# Editing a nanobody against a DUF1825 domain-containing protein

The site on this DUF1825 domain-containing protein poses a problem of mixed chemistry. Its helices present leucines and a phenylalanine among glutamate, lysine and arginine side chains, so a binder has to cover nonpolar surface while accommodating the charges beside it. All structures here are computed, and every effect is a prediction drawn from them rather than a measurement.

Target sequence: MSFFQSELVRGDIQEMIELQQFCFRSAMNFVLLNDERKLDYIDKLELLIEKQKLFHFRIKLSEDPEAKSVLESMKQGIVMLGATPDMTIEEMFDELLEKVVVMRQQLEAKG

Starting nanobody: DVQLVESGGGLVQPGGSLRLSCAASESIYGYRSLAWYRQGPGEQRELVAVIVSETRTAYADSVKGRFTISRDNAKNMVYLLMSNLRPEDTAVYYCNRDDKGPWGQGTQVTVSS

Numbering runs sequentially along each chain, not by an antibody scheme, and every edit is in the binder. Initially, binder Ser33, Val50 and Val52 gather around target Phe57, while binder Arg56 and Asp99 form salt bridges with target Glu50 and Lys60. This design is the current lead until another surpasses it.

## The CDR loops around target Lys53 and Phe57

The first design carries Arg97→Leu in CDR3, where the arginine only grazes target Phe57. Following this edit, the complex is predicted to be much less stable. The binder can no longer be placed reliably, which so slight a contact does not explain. The arginine may help shape its own loop.

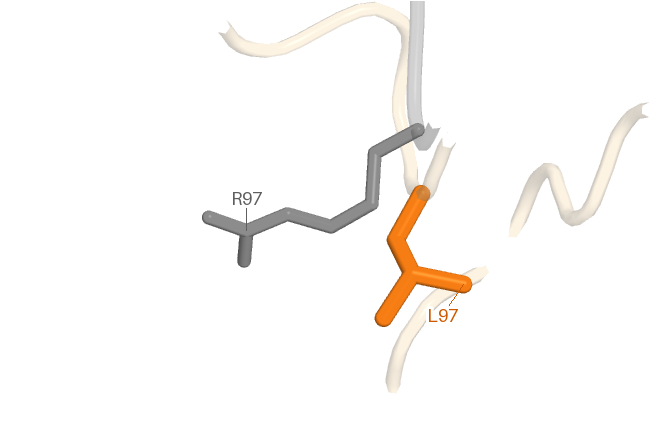
Arg97→Leu is overlaid on the earlier pose, with the old side chain gray and the new one orange; target residues, blue in these close-ups, are too distant to be drawn. Here and below, any dashes link polar atoms that lie close in one sampled model; only those that persist from model to model count as bonds in the text.

Arg32→Asp/Val50→Ile changes a CDR1 arginine that brushes target Lys53 and Asp94, and a CDR2 valine resting on target Phe57. The variant is expected to bind far worse. No dependable pose emerges, so charge reversal at one position cannot be separated from added bulk at the other.

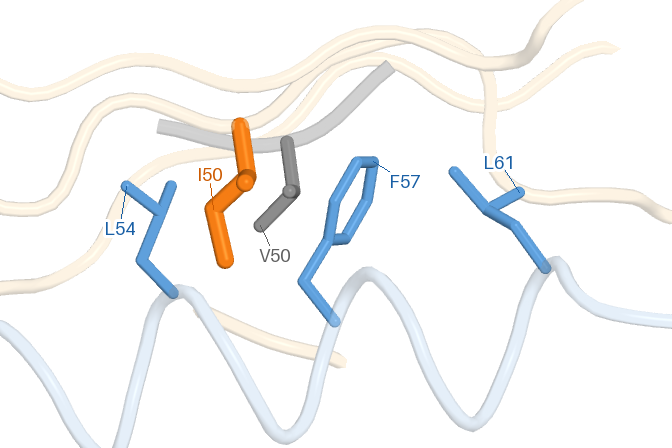
Val50→Ile is shown with target Leu54, Phe57 and Leu61.

Arg32→Asn changes the same arginine, at the fringe of target Lys53 and Asp94, on its own. Our model suggests that this enhances recognition of the target, and the design becomes the current lead. Asn32 hydrogen-bonds to target Lys53 and lies against target Leu97, while binder Ser33 also settles against the lysine. A short, neutral amide probably suits this spot because it can accept a hydrogen bond without bringing a second positive charge.

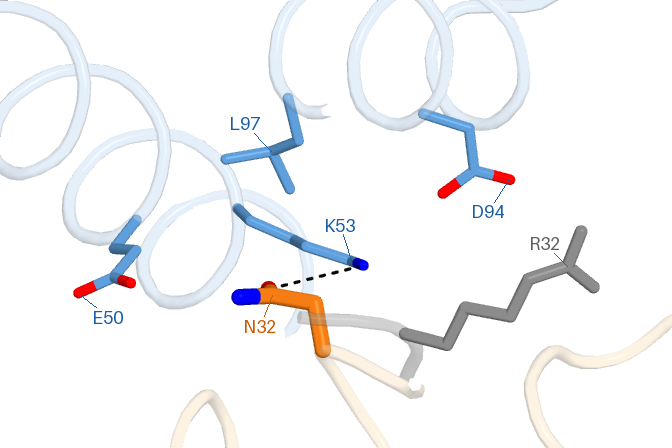
Arg32→Asn is shown with target Glu50, Lys53, Asp94 and Leu97.

Arg56→Leu/Gly101→Ser replaces a CDR2 arginine that pairs with target Glu50 but also sits near the like charge of target Lys51, along with a CDR3 glycine that has no lasting contact. These edits are predicted to strengthen binding, and both enter the current lead. Leu56 lies across target Glu50, Lys51 and Leu54. Ser101 makes no regular contact, although binder Lys100 gains a salt bridge to target Glu90. Nonpolar contact and relief of repulsion may outweigh the arginine's lost ion pair, but neither edit is tested alone.

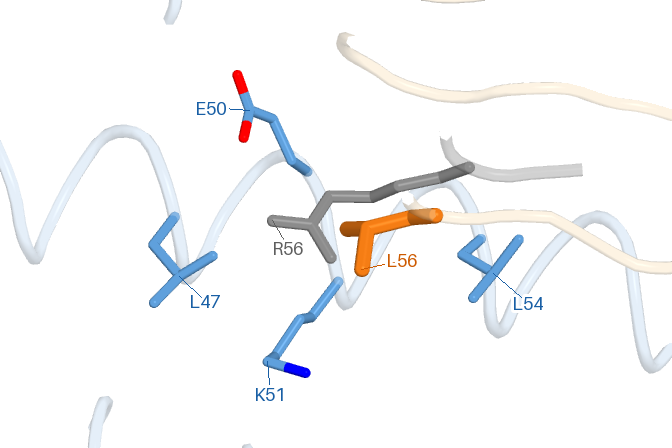
Arg56→Leu is shown with target Leu47, Glu50, Lys51 and Leu54.

## Binder position 33 and the far end of CDR2

Tyr59→Trp enlarges a ring that only skims target Leu61. With this edit, the modelled complex is about equally stable, and the current lead stands. Tryptophan skims the same leucine, so its extra surface apparently finds no partner.

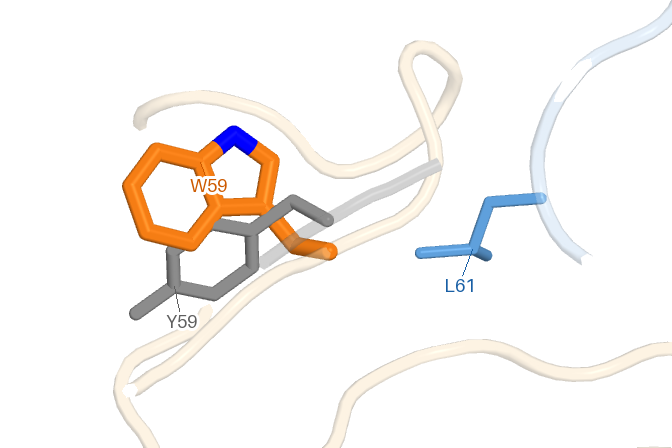
Tyr59→Trp is shown with target Leu61.

Ser33→Asp alters a serine that hydrogen-bonds to target Lys53 and contacts both that lysine and target Phe57. The variant is predicted to bind worse and is set aside. Asp33 forms a salt bridge with the lysine, and binder Tyr31 gains contacts with target Glu46 and Leu97. However, binder Asn32 leaves target Leu97, and binder Lys100 loses its salt bridge. The new ion pair may not repay the cost of stripping water from a carboxylate beside an aromatic ring.

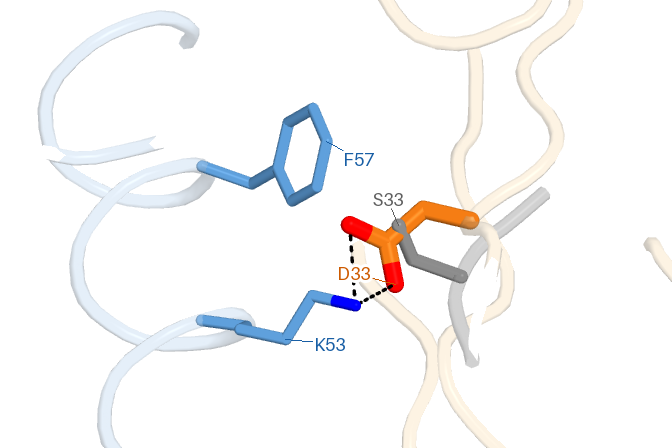
Ser33→Asp is shown with target Lys53 and Phe57.

Leu56→Phe/Tyr59→Arg changes the leucine spanning target Glu50, Lys51 and Leu54, and the tyrosine at the edge of target Leu61. Our model suggests that the pair greatly hinders recognition. Phe56 reaches target Leu47 but gives up Lys51, Arg59 remains peripheral, and the salt bridges of CDR3 rearrange. The larger ring may shift the binder's seating, though the arginine could also be responsible.

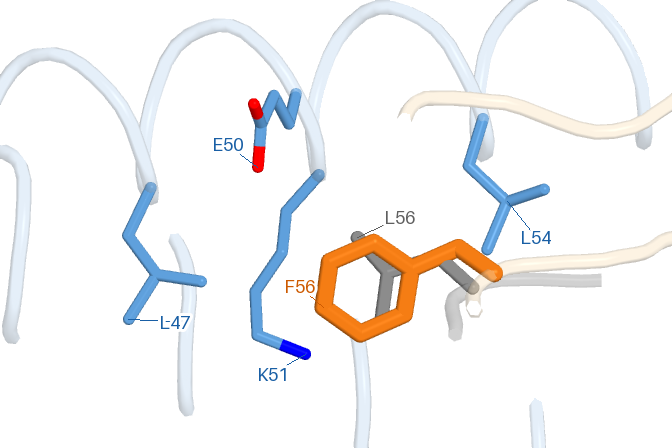
Leu56→Phe is shown with target Leu47, Glu50, Lys51 and Leu54.

Tyr29→Lys/Ser33→Thr/Tyr59→Trp combines a CDR1 position without regular contact, the serine against target Lys53 and Phe57, and the tyrosine near target Leu61. Together these edits strengthen predicted binding, and all three pass into the current lead. Lys29 finds no steady partner. Thr33 keeps the hydrogen bond to target Lys53 and the contact with Phe57, and Trp59 now meets target Leu8. The backbone of binder Thr57 bonds to target Arg58, and binder Asp61 bonds to the backbone of target Glu63 despite their like charges, while binder Lys100 loses its salt bridge. Because tryptophan alone made little difference, the gain probably requires at least one of the other edits, perhaps through a small change in seating.

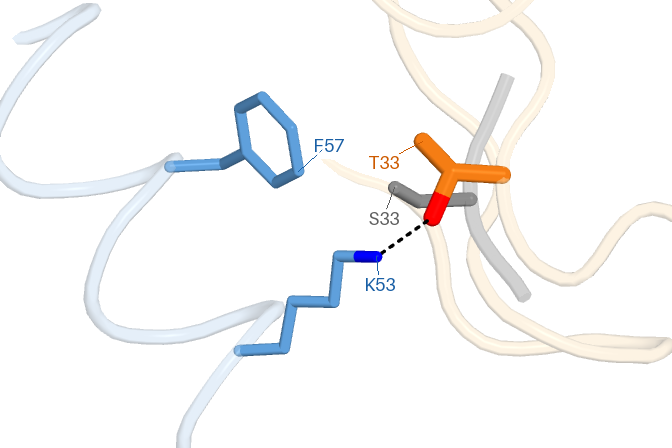
Ser33→Thr is shown with target Lys53 and Phe57.

## CDR2 along the helix from target Glu50 to Arg58

Ser53→Tyr replaces a small residue that nestles against target Glu50 and hydrogen-bonds to it. Following this edit, the computed complex is far less stable. Tyr53 touches target Glu50 and Leu97 but makes no such bond, and binder Val52, Leu56 and Ala58 each lose a contact. The bulky ring seems to lever CDR2 away from the helix.

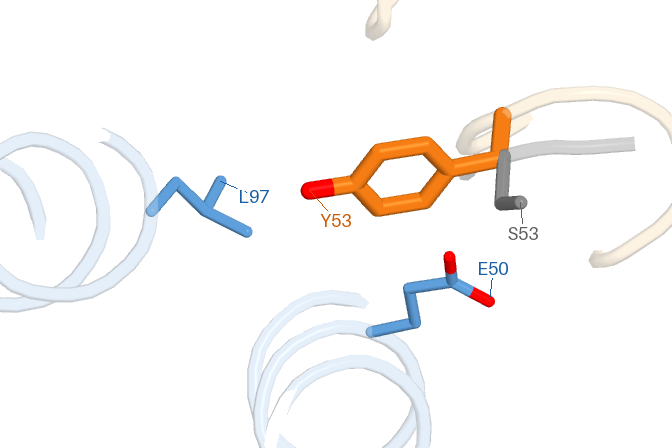
Ser53→Tyr is shown with target Glu50 and Leu97.

Asn32→His/Ser53→Glu/Ala58→Gly alters three contacts. In the current lead, the asparagine bonds to target Glu50 and Lys53 and touches Leu97, the serine bonds to target Glu50, and the alanine sits against target Leu54 and Arg58. The variant is expected to bind much worse, and its placement is uncertain. A glutamate facing target Glu50 could be repelled, but the other two edits may matter as much.

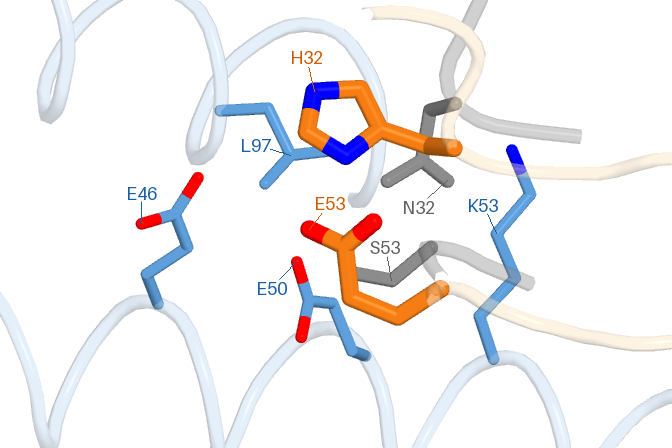
Asn32→His and Ser53→Glu are shown with target Glu46, Glu50, Lys53 and Leu97.

Val52→Gln/Leu56→Ile changes the valine seated among target Glu50, Lys53, Leu54 and Phe57, and the leucine covering target Glu50, Lys51 and Leu54. Our model suggests that recognition suffers severely, and it offers no trustworthy pose. A longer, polar side chain may fit the valine's enclosed space poorly, though isoleucine's different branching may contribute.

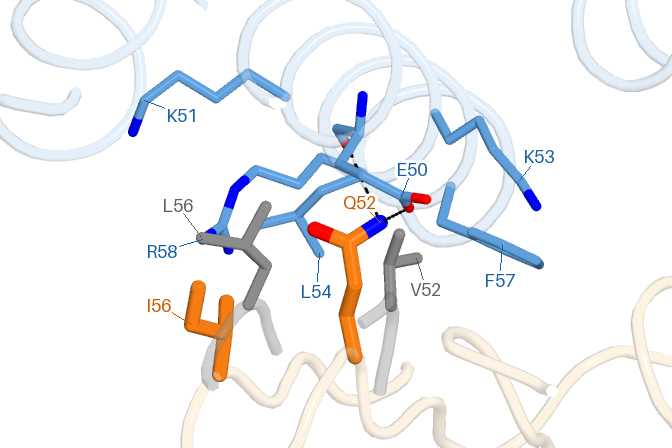
Val52→Gln and Leu56→Ile are shown with target Glu50, Lys51, Lys53, Leu54, Phe57 and Arg58.

Ala58→Val enlarges the side chain tucked against target Leu54 and Arg58. This single edit is predicted to weaken binding sharply. Val58 keeps both contacts and adds target Leu61, but binder Thr57 loses its backbone bond, Trp59 leaves target Leu8, and Asp61 no longer rests against target Glu63. The added bulk probably props up this end of CDR2, costing more contact than it adds.

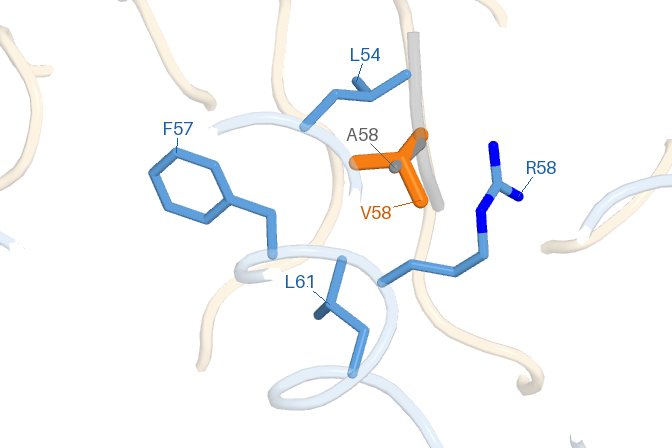
Ala58→Val is shown with target Leu54, Phe57, Arg58 and Leu61.

Val52→Asn/Trp59→Pro replaces the valine amid target Glu50, Lys53, Leu54 and Phe57, and the tryptophan on target Leu8. After these edits, the complex is predicted to be much less stable, with no well-defined arrangement. The amide brings polarity to a largely nonpolar contact and proline constrains the backbone, but this design cannot tell their effects apart.

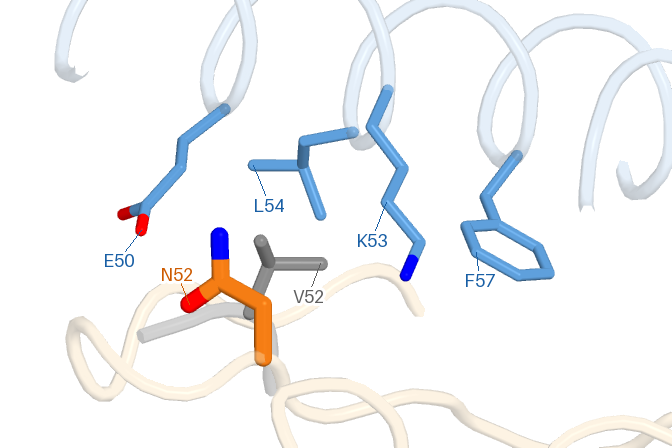
Val52→Asn is shown with target Glu50, Lys53, Leu54 and Phe57.

## The center of the interface and its flanks

Thr57→Gly/Asp98→Asn changes the threonine whose backbone bonds to target Arg58, and a CDR3 aspartate in faint contact with target Lys53 and Phe57. The variant binds far worse in the prediction. Asn98 gains a hydrogen bond to target Asp94, but Gly57 loses the backbone bond, and binder Leu56, Ala58 and Trp59 each shed a contact. Threonine may help hold this strand in shape, although the CDR3 edit could also move the binder.

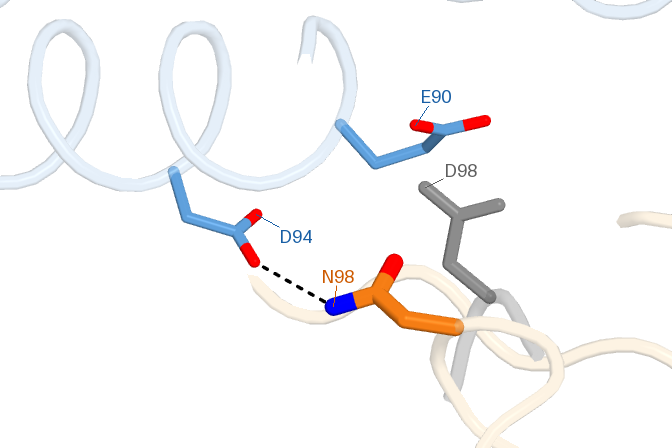
Asp98→Asn is shown with target Glu90 and Asp94, with the earlier binder overlaid on the new pose.

Val52→Met/Leu56→Ile makes nonpolar substitutions at the two residues that jointly cover target Glu50, Lys51, Lys53, Leu54 and Phe57. Our model suggests that this strongly impairs recognition. Met52 loses target Glu50, Ile56 retains only target Leu54, and binder positions 57 to 59 lose contacts with target Arg58 and Leu8. New contacts with target Lys60 do not compensate. Shape, and not just hydrophobicity, appears to matter at one or both positions.

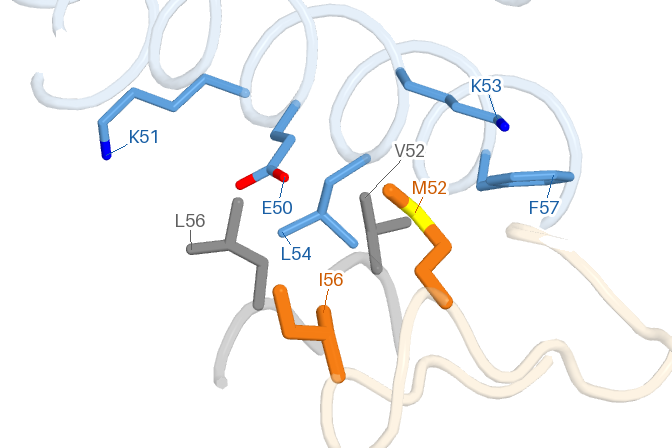
Val52→Met and Leu56→Ile are shown with target Glu50, Lys51, Lys53, Leu54 and Phe57.

Val50→Thr/Leu56→Phe/Thr57→Ser edits the valine on target Phe57, the leucine over target Glu50, Lys51 and Leu54, and the threonine bonded to target Arg58. The combination greatly weakens predicted binding. Thr50 keeps its contact and Phe56 adds target Leu47, but Ser57 loses the backbone bond, and binder Ala58, Trp59 and Asp61 each lose a contact. The far end of CDR2 again seems to loosen, though no single edit can be blamed.

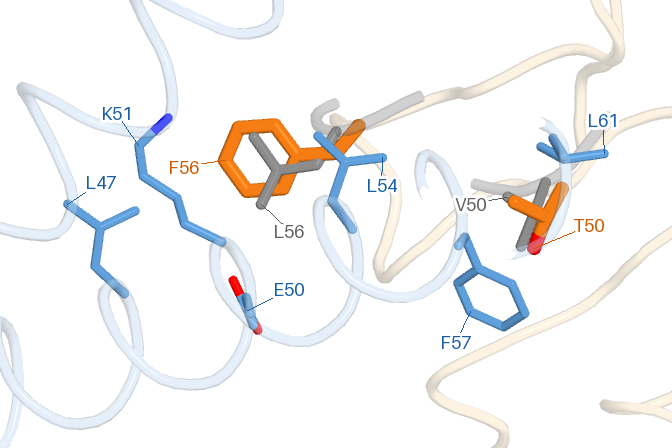
Leu56→Phe and Val50→Thr are shown with target Leu47, Glu50, Lys51, Leu54, Phe57 and Leu61.

Asn32→Leu/Thr57→Ile puts hydrocarbon in place of the amide bonded to target Glu50 and Lys53 and the threonine bonded to target Arg58. Following these edits, the modelled complex is less stable. Leu32 holds no consistent contact, Ile57 only brushes target Leu54 and Arg58, and binder Trp59 leaves target Leu8. Lost hydrogen bonds at both positions are a plausible cause.

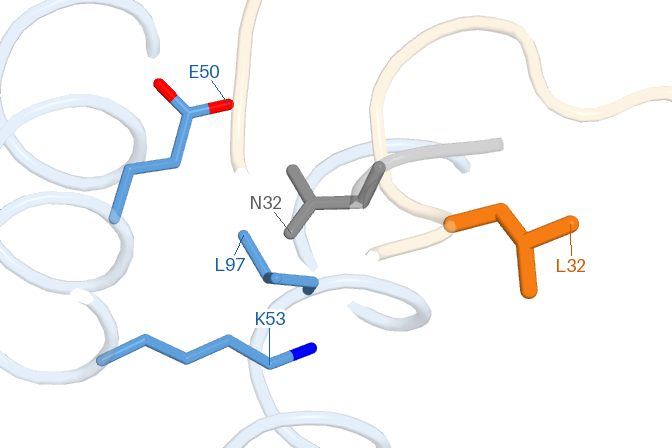
Asn32→Leu is shown with target Glu50, Lys53 and Leu97.

Thr33→Pro/Leu56→Gly removes the threonine that bonds to target Lys53 beside Phe57, and the leucine across target Glu50, Lys51 and Leu54. The variant is predicted to bind much worse. Pro33 still meets target Phe57 but has no hydroxyl, binder Asn32 now reaches target Lys53 through its backbone instead, and Gly56 scarcely contacts target Leu54. Both the missing polar bond and the uncovered surface probably contribute.

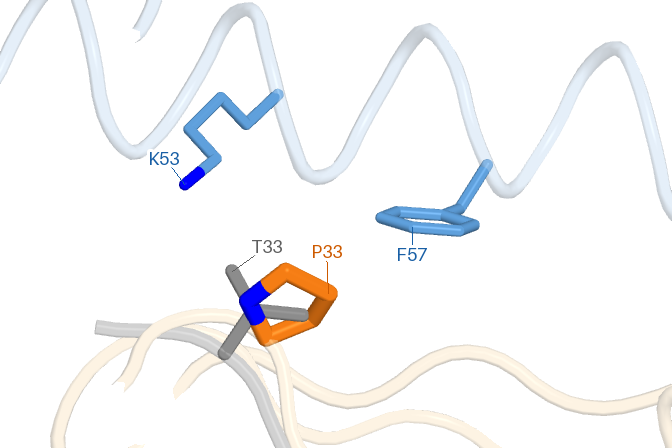
Thr33→Pro is shown with target Lys53 and Phe57.

Val52→Asn alone changes the residue enclosed by target Glu50, Lys53, Leu54 and Phe57. Our model suggests that it severely hinders recognition, and the binder finds no reliable position. This edit is thus sufficient for a large loss without the proline that accompanied it earlier. The likely reason is that a buried amide replaces a compact nonpolar side chain that fits the space.

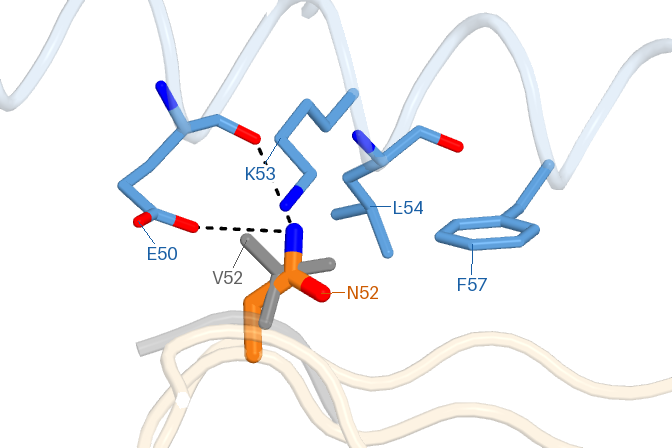
Val52→Asn is shown on its own with target Glu50, Lys53, Leu54 and Phe57.

## The overall interface

The best design overall carries Tyr29→Lys/Arg32→Asn/Ser33→Thr/Arg56→Leu/Tyr59→Trp/Gly101→Ser. It is predicted to bind far better than the starting nanobody, and its interface is modelled with confidence.

Final sequence: DVQLVESGGGLVQPGGSLRLSCAASESIKGYNTLAWYRQGPGEQRELVAVIVSETLTAWADSVKGRFTISRDNAKNMVYLLMSNLRPEDTAVYYCNRDDKSPWGQGTQVTVSS

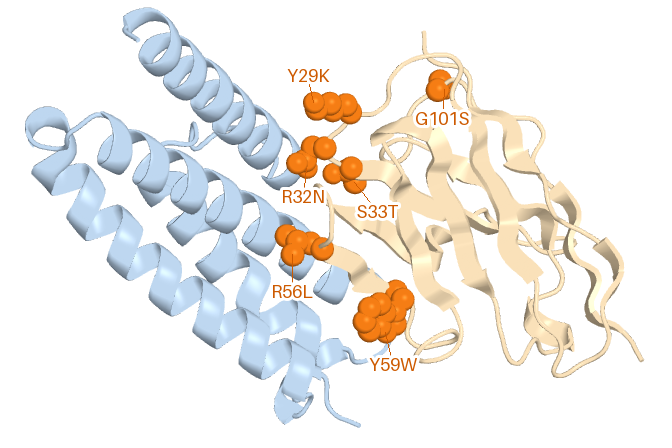
The whole final complex is shown with the target pale blue, the binder pale orange and the side chains that differ from the start as orange spheres.

The predictions favor a closely fitted, uncharged surface over target Leu54 and Phe57. Binder Val52 forms its center, flanked by Val50, framework Leu47, Leu56 and a small Ala58. Around this core they favor short, neutral hydrogen-bonding side chains: binder Asn32, Thr33 and Ser53 engage target Glu50 and Lys53. Binder Thr57, Trp59 and Asp61 extend the interface to target Arg58, Leu8 and Glu63. Support for Val50, Leu56 and Thr57 comes from combined edits only, and Leu47 and Asp61 are never varied.

The predictions disfavor an amide at binder position 52, a bulky ring at 53, extra volume at 58, a carboxylate at 33 and leucine in place of Arg97. On this target, they favor keeping CDR2 seated along the helix over adding a salt bridge or nonpolar contact that disturbs its neighbors.